Reshaping a nanobody against a PIN domain

An aspartate sits among acidic and nonpolar side chains on a helix of the target, a PIN domain-containing protein from Bacteroidota.

Target sequence: MGFKNIFLDTNILVDIVANRLPFSKNVILIFDYCERHKIKMYSSSHSIATMHYIAKRVVDEKELRSIIEDLLDTISIIAVTESILKKSLKSSHKDFEDAIQIITAQSINTMDCIITRDLKDFKFSEISVFTPDEFLNIITK

Starting nanobody: QLQLVESGGGLVQAGGSMRLSCAASRNVDIFSMGWHRQAPGKQRELVAKILIDKTKYADSVKGRFTISRDNTKNTVYLQMNSLKVEDTAVYYCAARVFETNRLYWGQGTQVTVSS

Backbone model:
């Protein structure tokens, strides 16, 4: 299985930033594998803003911005555009935020998969969706 | 409590080379590790860092400095070549640890580049 581009959902970013064990361990392994094998990691501008909003309740602002700086040096961010929002509104996805993430990931036509802990939320995604555990199992065979 | 143990530093002539080392006091999962510097009267600035296996350098040191790490140890190295007087500063090791998600700092080591 040749992965070249993967999309990280918001909960994956929160797992790293808020150090949500045991989930953060698997995300560390994914980051290491992707860097070693030249797999490009993406997320959305929406995910960064949402992660900051969630994490600021438990992480000091100065420290949180330092973490985000490191993260932005590691992953590529896809801007959520007006076109993406309009497509999200017209989609069959039940949750608007999930629709935004799926449509954003699809805007990169070479996107291979979405990584999320919430598979149910991505049930109707045309792009393959894996949990961190599932992705690790596939790539470490 | 995690501590960063620095070694290296000292006096070197312009055009010379120097290697700094920094080791974490215990085996931890590190998100980023690298070096910052603070010249007299200036703010502390990033020099180089490793984020897992990706490197980033300040523009002022690109092509002259190389950051590397020992994957079997939580140790990072900074090889500094073609040193300039402007590189004179206190160099601080920094590491972000996944377990605490905090940025830890070494106590700093003086690098002095003489003409």

All structures were predicted, and effects on binding were computed from them, not measured. Numbering is sequential along each chain, not by an antibody scheme. Swaps were always in the nanobody, each made on the best version so far, the working design.

Design 1. In the starting nanobody, p.Asn101Gly seemed inconsequential for predicted binding. Neither version docked convincingly, so no contacts could be assigned to this CDR3 position. Asn101 stayed.

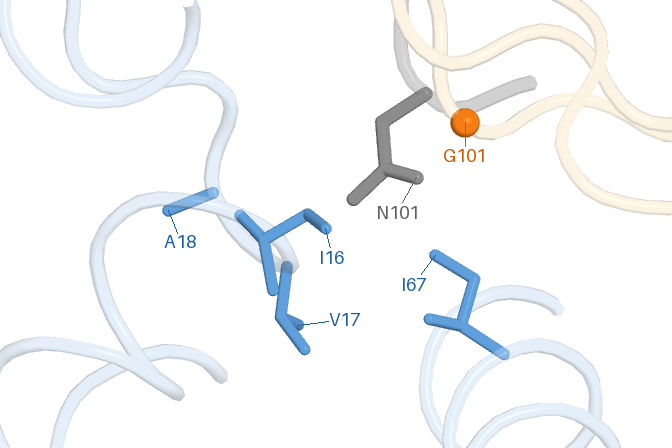
The p.Asn101Gly swap (old side chain gray, new orange) with target Ile16, Val17, Ala18 and Ile67 (blue). Throughout, dashed lines are the polar contacts of just the one model drawn; the text follows the consensus of the predictions, so the two can differ.

Design 2. As far as predicted binding went, p.Ile52Leu was beneficial. The nanobody now took up a defined pose, with this CDR2 leucine against target Glu35 and Thr74. Moving the branch one carbon outward may have improved the fit. This became the working design.

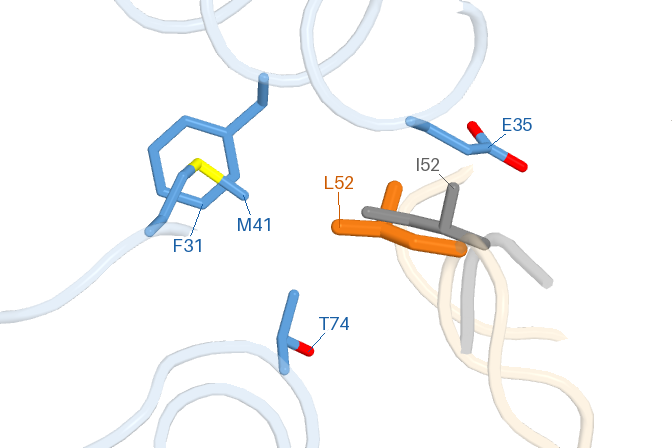
The p.Ile52Leu swap with target Phe31, Glu35, Met41 and Thr74, the old binder overlaid on the new pose.

Design 3. Modeling suggested that p.Lys49Gly + p.Arg96Leu cost much affinity. Lys49 in CDR2 had formed salt bridges with target Asp70 and Asp73, and Arg96 in CDR3 with target Glu63 and Asp70. No reliable pose remained, plausibly because both charges were gone. Neither swap was kept.

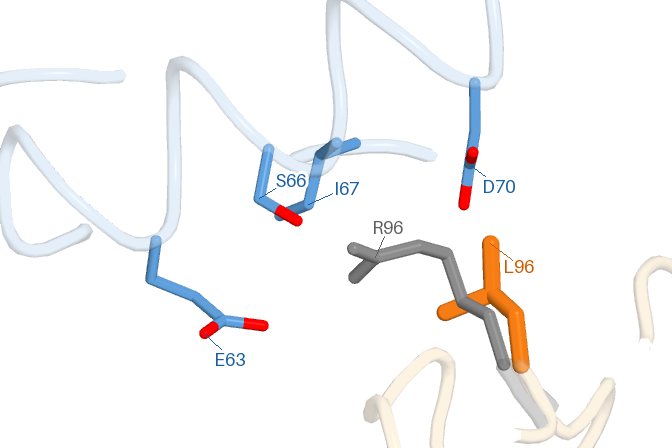
The p.Arg96Leu swap with target Glu63, Ser66, Ile67 and Asp70, the variant overlaid on the earlier pose.

Design 4. Benchmarked against the working design, p.Asn101Met ranked far higher for predicted binding. Asparagine had hydrogen-bonded to the backbone of target Ile16 and Val17 and rested on Ile67. Methionine lay against both isoleucines, suggesting that this patch preferred nonpolar contact. It was kept.

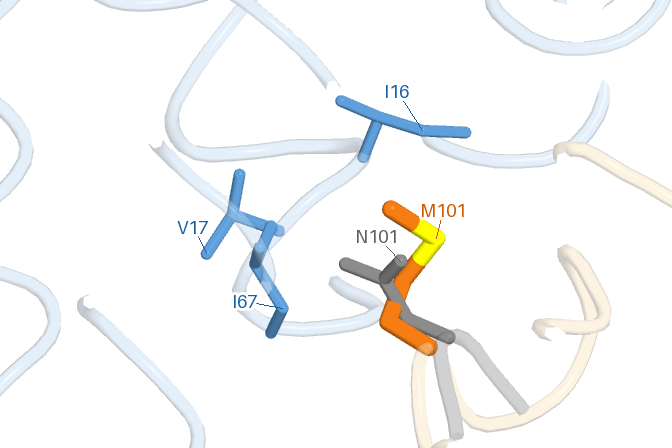
The p.Asn101Met swap with target Ile16, Val17 and Ile67.

Design 5. The p.Arg96Leu variant showed far poorer predicted binding. Leucine touched target Ile67 and Asp70 but could not replace arginine's hydrogen bonds to Ser66 or its salt bridge to Asp70. The binder's framework Arg69 and Lys73 also lost their bridges to target Glu35. Arg96 stayed.

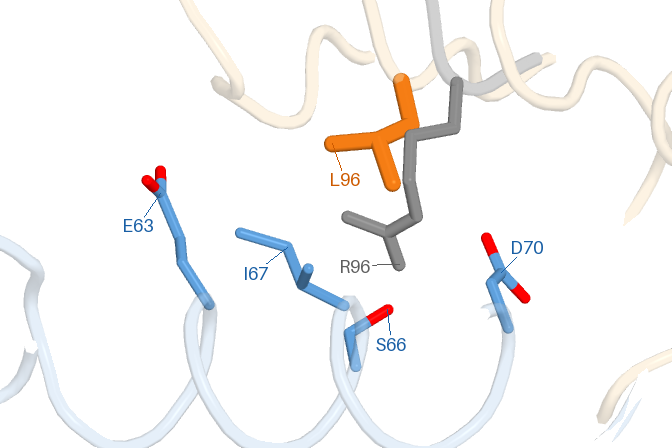
The p.Arg96Leu swap with target Glu63, Ser66, Ile67 and Asp70.

Design 6. Placed in the working design, p.Lys49Arg seemed strongly unfavorable to modelled binding. Lysine had paired with both target Asp70 and Asp73; arginine paired only with Asp73, and binder Lys56 lost its packing there. Since the charge was unchanged, shape probably mattered. Lysine was retained.

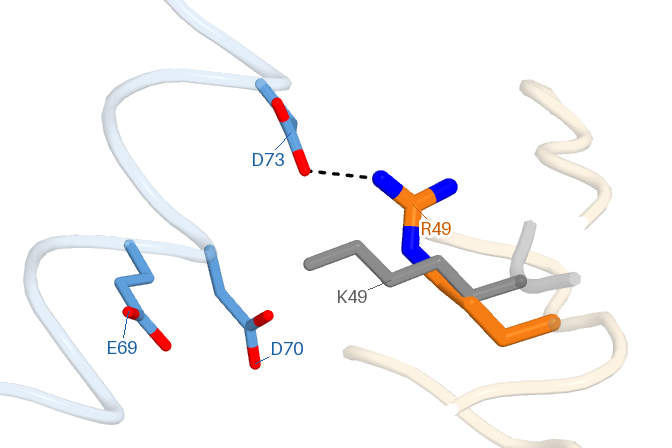
The p.Lys49Arg swap with target Glu69, Asp70 and Asp73.

Design 7. For predicted binding, the reversion p.Leu52Ile was detrimental. Both isomers lay against target Phe31, Glu35 and Thr74, so the contacts did not explain the difference. Leucine stayed.

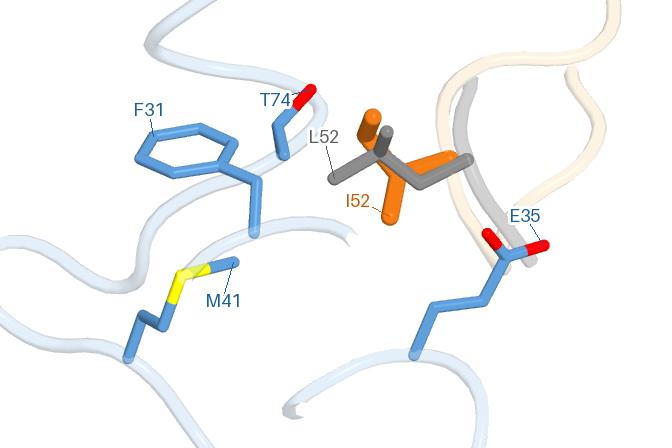
The p.Leu52Ile swap with target Phe31, Glu35, Met41 and Thr74.

Design 8. Modeling suggested that, upon p.Asp53Ser + p.Arg96His, affinity fell sharply. Serine in CDR2 gave up a salt bridge to target Lys38 and only grazed Glu35. Histidine hydrogen-bonded to target Ser66 and Asp70 but lacked arginine's ion pair. Either loss could have contributed, and both swaps were dropped.

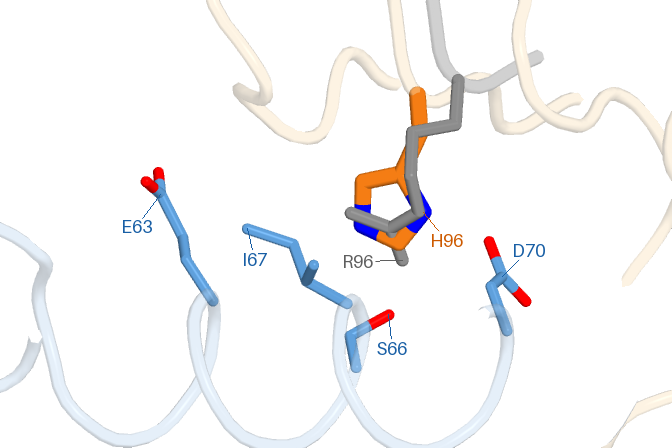
The p.Arg96His swap with target Glu63, Ser66, Ile67 and Asp70.

Design 9. Against the working design, p.Leu51Arg ranked far lower for predicted binding. The CDR2 leucine had covered target Asp70 and Asp73, whereas arginine reached for Glu35 and Thr74. Binder Leu52, Asp53 and Lys54 each lost an interaction, so the new salt bridge to Glu35 apparently came at the loop's expense. The swap was discarded.

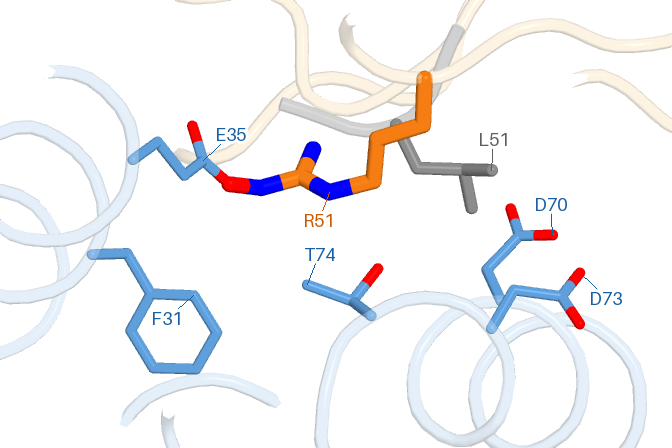
The p.Leu51Arg swap with target Phe31, Glu35, Asp70, Asp73 and Thr74.

Design 10. The p.Ser32Lys + p.Met101Asn variant showed much poorer computed binding. Ser32 in CDR1 had hydrogen-bonded to target Asp70, and Met101 had covered target Ile16 and Ile67; now no convincing pose emerged. Losing methionine probably hurt, but Asn101 had allowed docking before, so lysine may have added to the damage. Neither was kept.

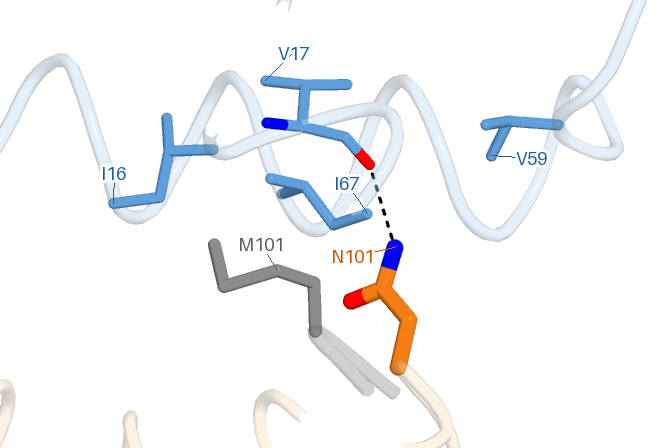
The p.Met101Asn swap with target Ile16, Val17, Val59 and Ile67.

Design 11. Together, p.Arg96Ser + p.Glu99Arg seemed highly unfavorable to predicted binding. Serine kept no stable hold where arginine had gripped the helix. CDR3 position 99 traded a backbone hydrogen bond with target Asn19 for a salt bridge to Asp32. The pose shifted, and binder Phe31 left target Phe31, Leu71 and Thr74. Both swaps were rejected.

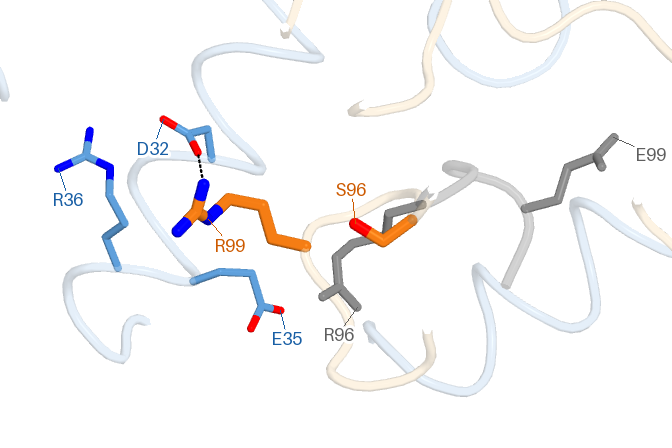
The p.Arg96Ser + p.Glu99Arg swaps with target Asp32, Glu35 and Arg36, the old binder overlaid on the new pose.

Design 12. As far as modelled binding went, p.Asp29Arg + p.Leu51Val was beneficial. Valine kept leucine's contacts with target Asp70 and Asp73 and added Thr74, although binder Lys54 lost its hydrogen bond to that threonine's backbone. Arg29 in CDR1 only brushed target Ile28, Leu29 and Asp32, but its charge may have suited the acidic surface. Both were carried forward, their separate effects unknown.

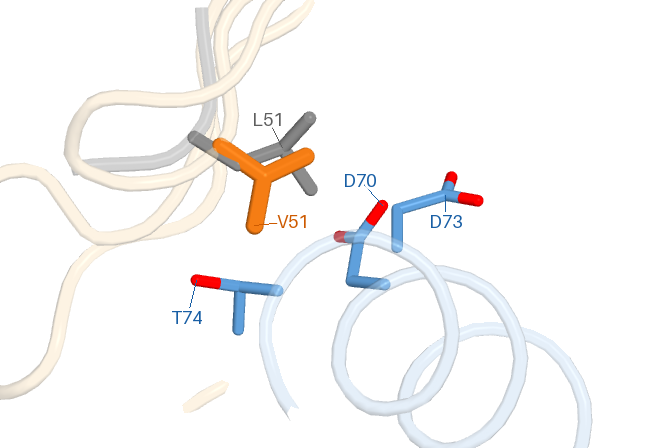
The p.Leu51Val swap with target Asp70, Asp73 and Thr74.

Design 13. Modeling suggested that the binder lost affinity upon p.Asp53Gln + p.Glu99Gln. Gln99 gained a backbone hydrogen bond to target Asn19, but Gln53 lacked the salt bridge to target Lys38, and binder Lys73 lost its bridge to target Glu35. Those losses may have outweighed the gain. The pair was dropped.

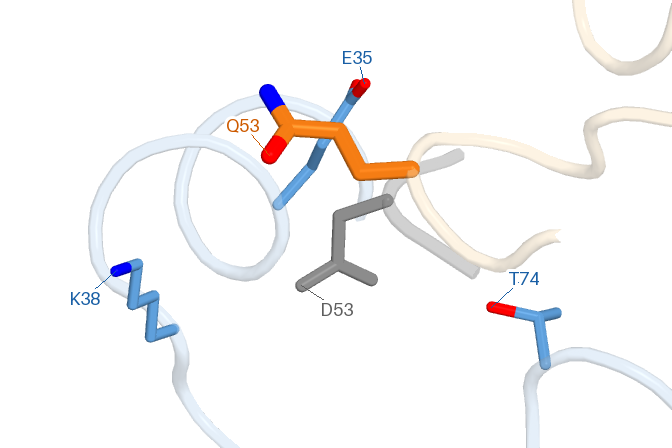
The p.Asp53Gln swap with target Glu35, Lys38 and Thr74.

Design 14. Compared with the working design, p.Thr55Ile + p.Phe98Leu ranked higher for predicted binding. Position 55 in CDR2 made no lasting contact either way. Leu98 in CDR3 kept target Ile28 and Phe31 but no longer reached Ile16. Elsewhere, binder Val51 gained a backbone hydrogen bond to target Thr74 and binder Glu99 settled on target Ile28, while CDR2 lost some packing. These mixed changes singled out neither swap, and both were kept.

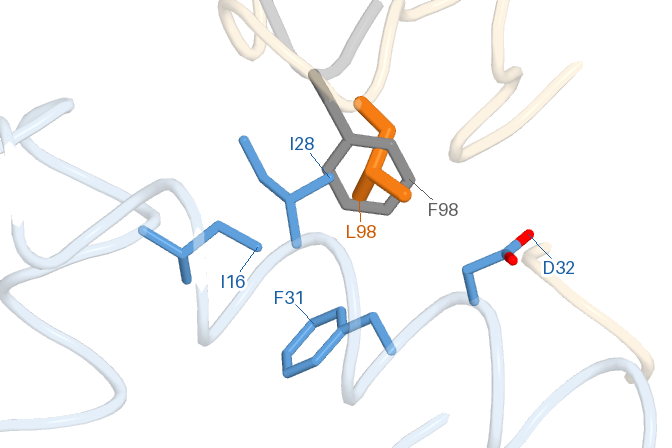
The p.Phe98Leu swap with target Ile16, Ile28, Phe31 and Asp32.

Design 15. The p.Ser32Met + p.Arg102Lys variant showed better predicted binding. Methionine replaced serine's hydrogen bond to target Asp70 with packing, perhaps filling the space better. CDR3 position 102 only skimmed target Glu63 before and after. The swaps were adopted together, so neither could take sole credit.

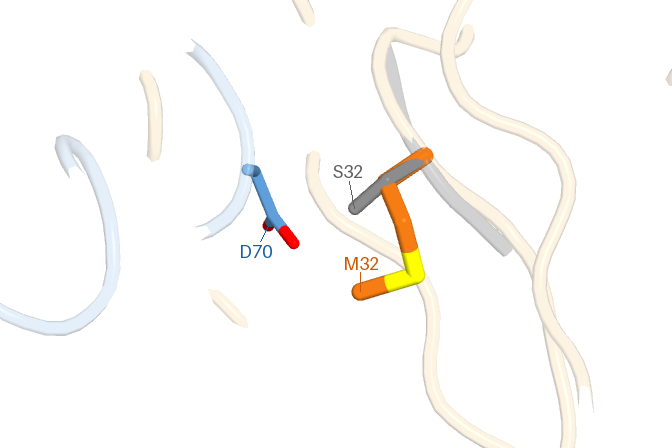
The p.Ser32Met swap with target Asp70.

Design 15 was the best overall, with a confidently modelled interface and predicted binding far better than at the start.

Final sequence: QLQLVESGGGLVQAGGSMRLSCAASRNVRIFMMGWHRQAPGKQRELVAKIVLDKIKYADSVKGRFTISRDNTKNTVYLQMNSLKVEDTAVYYCAARVLETMKLYWGQGTQVTVSS

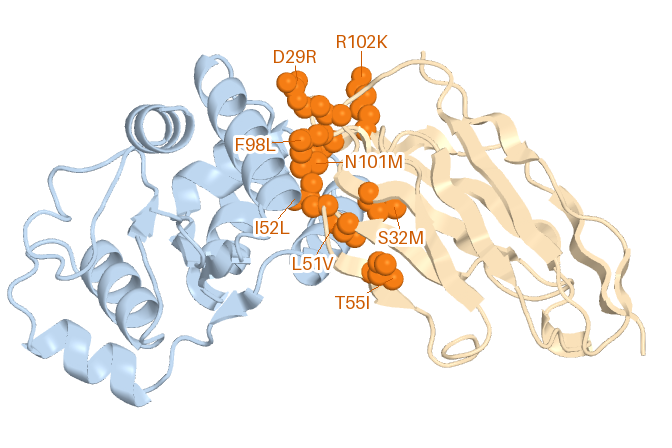
The final complex, target pale blue and binder pale orange, with side chains that differ from the start as orange spheres.

The predictions favored well-placed positive charges against this target's acids: binder Lys49 between target Asp70 and Asp73, and binder Arg96 spanning target Glu63, Ser66 and Asp70. In support, binder Lys56 paired with target Asp73, and framework Arg69 and Lys73 with target Glu35.

Around these they favored nonpolar side chains, most clearly Met101 on target Ile16 and Ile67, and Leu52 on target Phe31 and Glu35. Binder Phe31, never swapped, covered target Phe31, Asp70, Leu71 and Thr74, while binder Met32, Val51 and Leu98 had support only from paired swaps. In the binder, the predictions argued against replacing Arg96, putting arginine at 49 or 51, returning to Ile52 or Asn101 and, less certainly, neutralizing Asp53.